Nanobody design against a Pseudomonadota FAD-binding protein

The target is an FAD-binding PCMH-type domain-containing protein from Pseudomonadota, possibly a single domain of it.

Target sequence: MGDLQVRNRGTIGGSVANNDPAADYPAASLALGATINTDQRSISADDFFTGLFETALGEGEIVTSVSFPTPDKAAYVKFPNPATRYALVGVFVASGSDGVRVAVTGAGQNGVFRAEALESTLNGNFSANALDGVSVSPDGLATDIHAAADYRAHLIGVMAKRAVDACS

Starting nanobody, numbered sequentially: QVQLQESGGGLVQAGGSLRLSCAASGSILRIDLMGWYRQAPGKQRELVAHSFYDGYTNYADSVKGRFTISRDNAKNTVYLQMNSLKPEDTAVYYCNAYIELEGGIFVLYWGQGTQVTVSS

All structures and binding effects here are computed, so they are presumably reasonable guesses rather than measurements.

The first candidate changes the starting nanobody, the initial template, by L to F at position 33, D to S at 54, Y to A at 98 and G to P at 103. Binder L33 rests on target L4, D54 forms a salt bridge with target R9, Y98 lies against target A74, and G103 grazes target K78 and R162. Swapping these in is predicted to leave a much weaker binder. No reliable pose emerges. Losing the charge pair or stiffening the CDR3 loop could contribute, but the swaps cannot be separated.

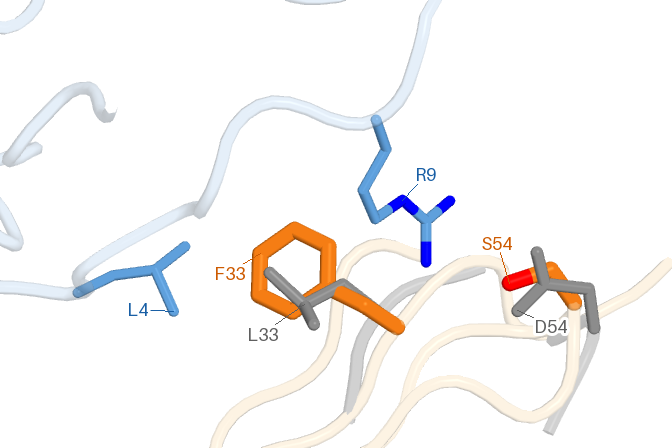
D to S at 54 and L to F at 33, overlaid on the template's pose near target L4 and R9, with old side chains gray, new ones orange and target residues blue. In every panel, a dashed line is a polar contact in that particular model; the discussion ignores those that don't recur across predictions.

The next candidate has I to L at position 105 and L to G at 108. Binder I105 contacts target V77, while L108 sits against target P71 and A74 and shares a backbone hydrogen bond with A74. According to the structural model, the pair greatly decreases binding. The nanobody has no dependable placement. Glycine removes a hydrophobic side chain and loosens the backbone, which may undermine the pairing with the target's strand.

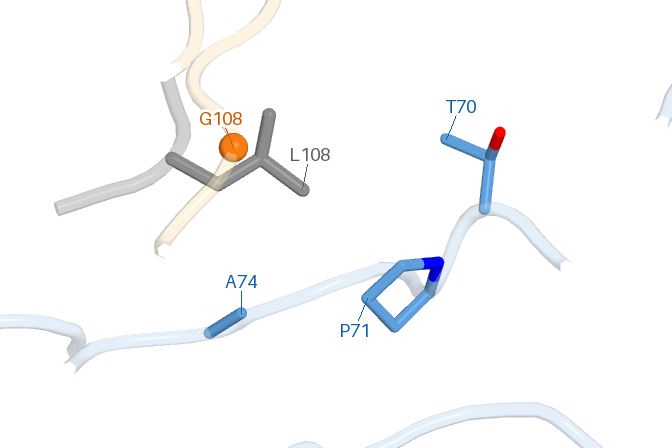
L to G at 108, overlaid on the template's pose near target T70, P71 and A74.

Here Y to N at position 56, N to T at 58, Y to L at 98 and L to I at 108 are examined. Binder Y56 leans on target R9, N58 hydrogen-bonds to the backbone of target Q5, and Y98 and L108 both meet target A74. Predicted binding is sharply diminished. The complex is too uncertain to show contacts, and disruption of either CDR2 or CDR3 could be responsible.

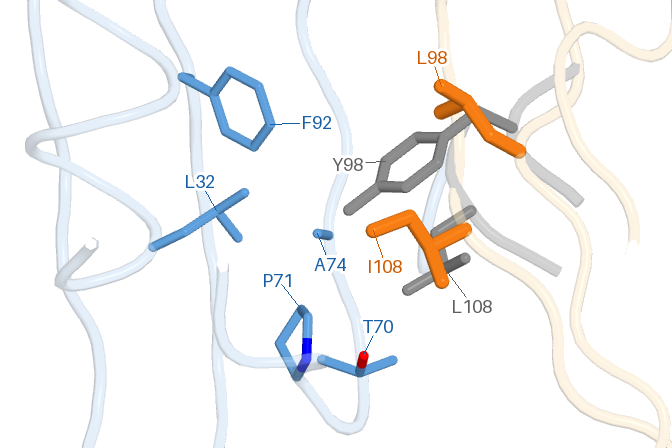
L to I at 108 and Y to L at 98, with target L32, T70, P71, A74 and F92.

Another candidate combines Y to F at position 56, F to L at 106, V to I at 107 and L to V at 108. Binder Y56 touches target R9, F106 and L108 pair with target Y76 and A74 through backbone and side chain, and V107 meets target helix residues A166 and C167. These swaps are expected to make a far weaker binder. No trustworthy pose is found. Each swap is conservative, but reshaping three consecutive CDR3 residues may spoil a close fit.

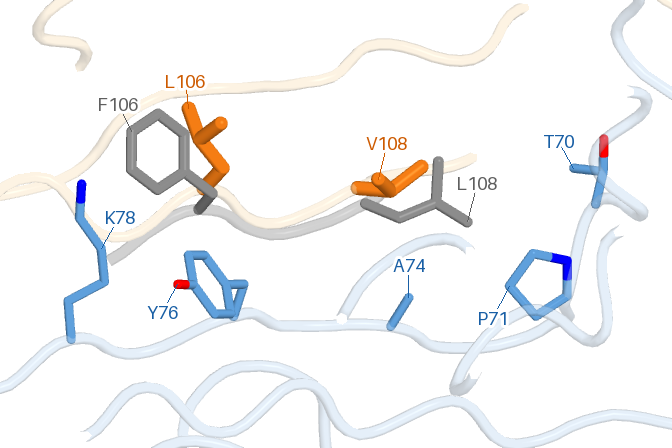
F to L at 106 and L to V at 108, overlaid on the template's pose near target T70, P71, A74, Y76 and K78.

Next comes Y to V at position 56 alone, replacing the ring that leans on target R9. In the model, this increases binding, and the candidate becomes the template. V56 has no consistent target contact here, so the contacts do not explain the gain, though the ring appears dispensable.

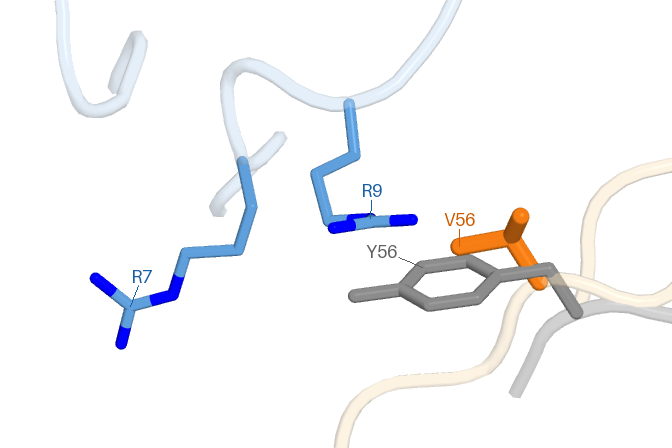
Y to V at 56, with target R7 and R9.

I to V at position 105 shortens the side chain lying on target V77. Computed binding is essentially unaffected, and the template keeps I105. Valine still reaches V77, which suggests that either branched hydrophobic residue suffices.

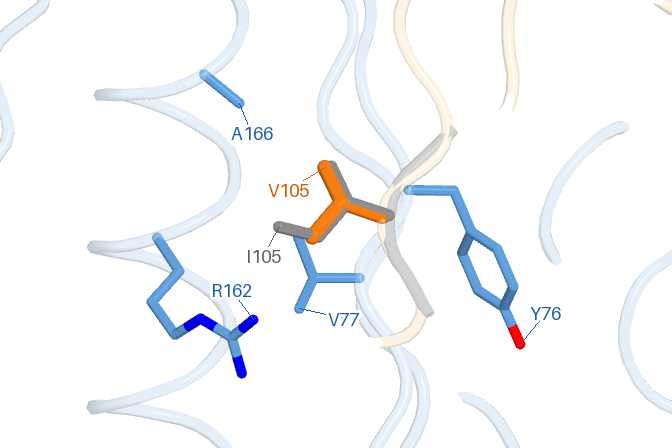
I to V at 105, with target Y76, V77, R162 and A166.

The following candidate has G to L at position 104 and V to W at 107. Binder G104 makes a backbone hydrogen bond with target K78, and V107 sits on target A166 and C167. The swaps are predicted to leave a much weaker binder. No convincing pose remains. Tryptophan may be too bulky against the target's helix, although it is not tested alone.

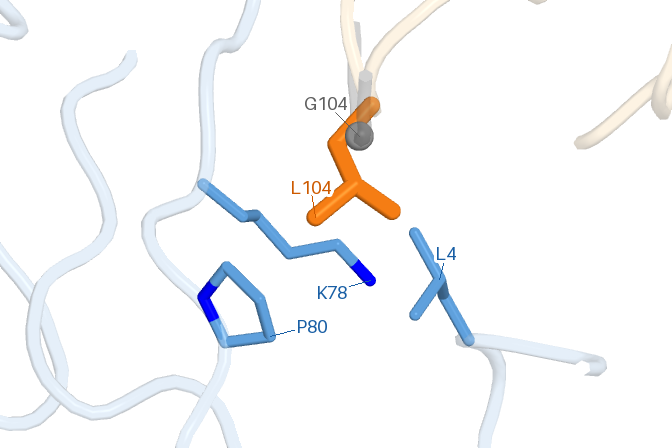
G to L at 104, with target L4, K78 and P80.

Another set is Y to I at position 98, G to N at 103, G to S at 104 and F to L at 106. In this template, binder Y98 only brushes target L32, P71, A74 and F92. G103 grazes target K78, G104 bonds to its backbone, and F106 pairs with target Y76. According to the model, the set decreases binding. L106 keeps the backbone bond and packing with Y76, but the other three make no stable contact. The lost bond to K78 is a plausible cause, perhaps because replacing both glycines reshapes the loop.

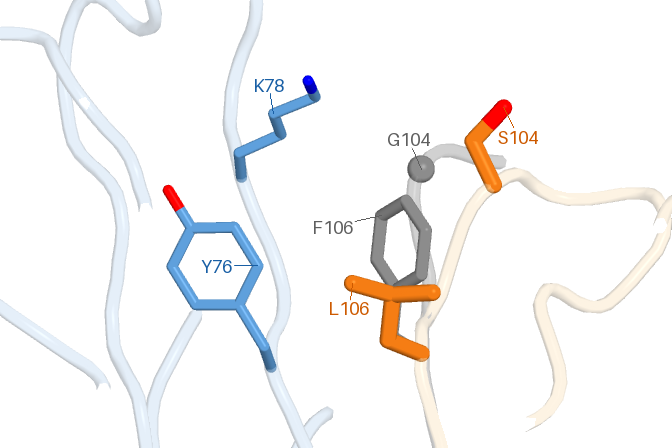
F to L at 106 and G to S at 104, with target Y76 and K78.

Here D to K at position 32 and G to N at 104 are examined. Binder D32 has no regular target contact, and G104 holds the backbone bond to target K78. Predicted binding is enhanced, and both swaps enter the template. N104 keeps that bond and also rests against target K78 and P80, while K32 makes no lasting contact. The added packing may explain the gain, but the charge reversal could also matter.

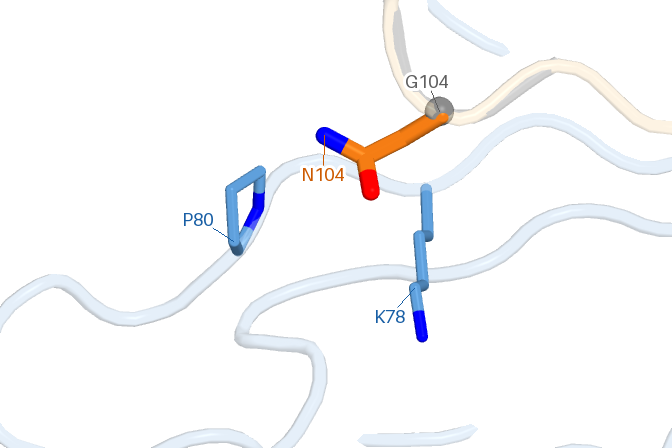
G to N at 104, with target K78 and P80.

F to L at position 52 replaces a ring that sits on target V6. The swap is expected to leave an about equally good binder, and the template is unchanged. Leucine still contacts V6, so an aromatic side chain seems unnecessary.

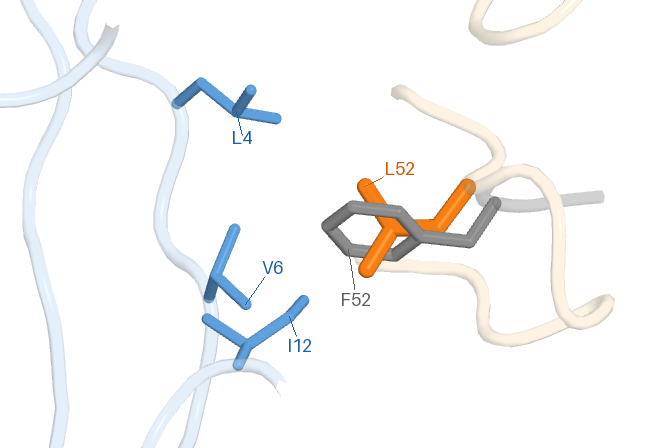
F to L at 52, with target L4, V6 and I12.

F to I at position 52 alters the same contact with target V6. The model shows binding roughly unaffected, and F52 stays. Isoleucine makes no persistent contact, suggesting that this patch contributes little.

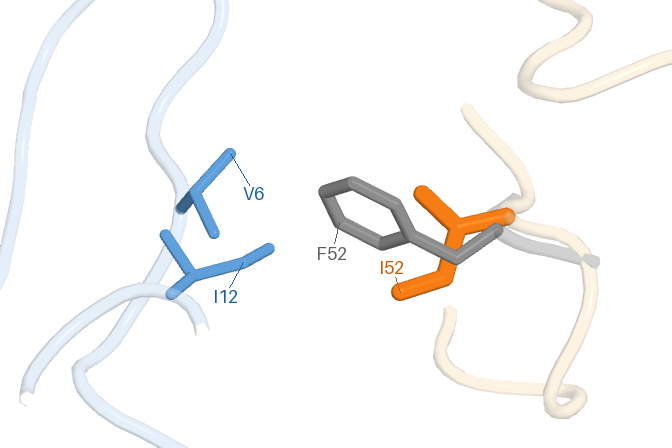
F to I at 52, with target V6 and I12.

Next are V to W at position 56, N to Y at 58, I to Q at 105 and L to Y at 108. Binder V56 skims target R9, N58 skims target Q5 and R7, I105 contacts target V77, and L108 holds target P71 and A74. Computed binding is greatly diminished. No pose is credible. The larger rings may crowd the interface, and polar glutamine may suit V77 poorly. Every candidate that replaces L108 loses its pose, though always with other swaps present.

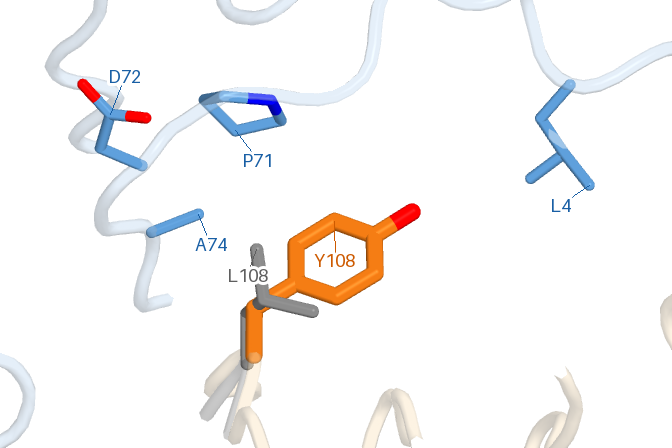
L to Y at 108, overlaid on the template's pose near target L4, P71, D72 and A74.

E to P at position 102 changes a CDR3 residue with no sustained target contact. The result is predicted to bind about as well, and the template keeps E102. Proline also stays clear of the target, which probably explains the tolerance.

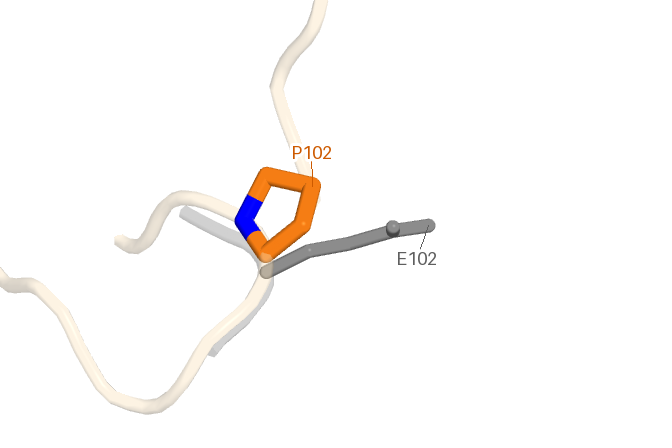
E to P at 102, with no target residue close enough to draw.

Another candidate pairs N to F at position 104 with V to L at 107. Binder N104 engages target K78 and P80, and V107 meets target A166 and C167. According to the model, the pair decreases binding. Both positions keep their contacts and L107 adds target A75, but the pose shifts. Binder F52, N96 and Y98 gain contacts with target Y25, T70 and L32, respectively. Meanwhile binder H50 leaves target L4, and the hydrogen bonds from binder Y37 to target T70 and binder W110 to target P71 disappear. The bulkier side chains may lever the nanobody away from these supports.

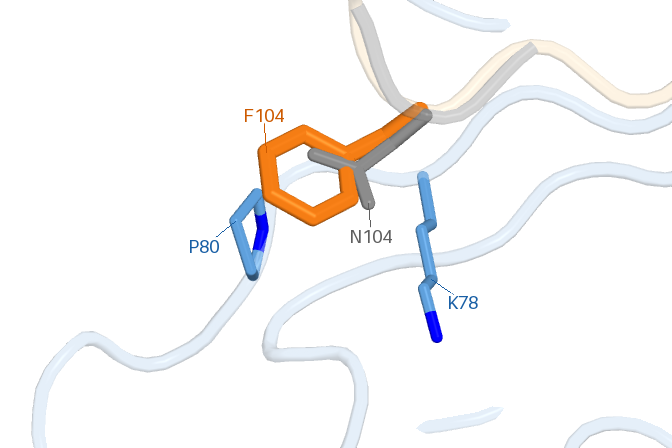
N to F at 104, with target K78 and P80.

Here L to S at position 33, F to L at 52, Y to F at 53 and Y to F at 98 are examined. Binder L33 and F52 lie on target L4 and V6, Y53 has no steady contact, and Y98 brushes target L32, P71, A74 and F92. Predicted binding is enhanced, and this becomes the template. F98 now rests on target F92, while S33 and F53 make no regular contact and L52 only grazes V6. Binder L47 gains a backbone bond with target G2, and binder N58 settles on target L4. Removing the hydroxyl at 98 may suit the hydrophobic patch, but only the swap at 52 is also tested alone, where it is neutral.

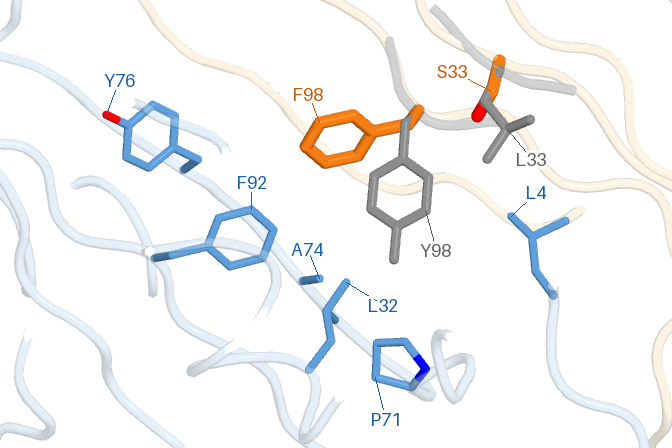
Y to F at 98 and L to S at 33, with target L4, L32, P71, A74, Y76 and F92.

This template is the best design overall and is predicted to bind far better than the start, in a confidently modelled pose. It carries K32, S33, L52, F53, V56, F98 and N104.

Final sequence: QVQLQESGGGLVQAGGSLRLSCAASGSILRIKSMGWYRQAPGKQRELVAHSLFDGVTNYADSVKGRFTISRDNAKNTVYLQMNSLKPEDTAVYYCNAFIELEGNIFVLYWGQGTQVTVSS

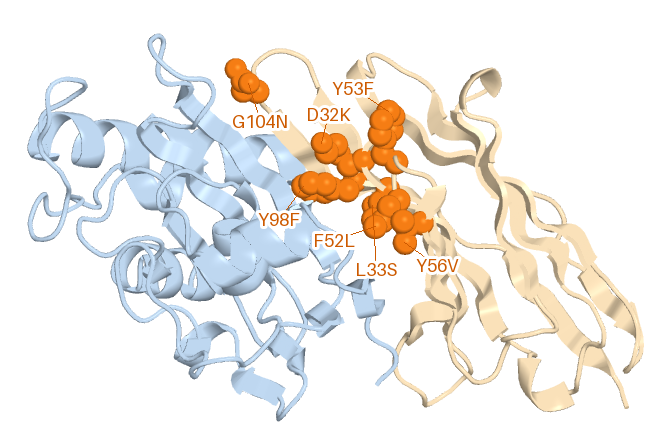
The final complex, with the target pale blue, the binder pale orange and side chains that differ from the start as orange spheres.

The predictions favor a CDR3 that runs along the target's strand, with binder positions 104, 106 and 108 bonded to the backbone of target K78, Y76 and A74. The preferred side chains are asparagine at 104, isoleucine or valine at 105 for target V77, phenylalanine at 106, compact valine at 107 for the helix, and leucine at 108. Phenylalanine at 98 suits target F92.

The modelled support comes from binder Y37 and W110 around target T70 to D72, a salt bridge from binder R45 to target D72, and binder L47, H50 and N58 around target L4. Position 56 favors valine over tyrosine and ends up against target R9, while 52 and 102 tolerate the swaps tried alone. The predictions argue against enlarging 107, replacing L108 or reshaping several CDR3 contacts at once, although these warnings all come from combined swaps.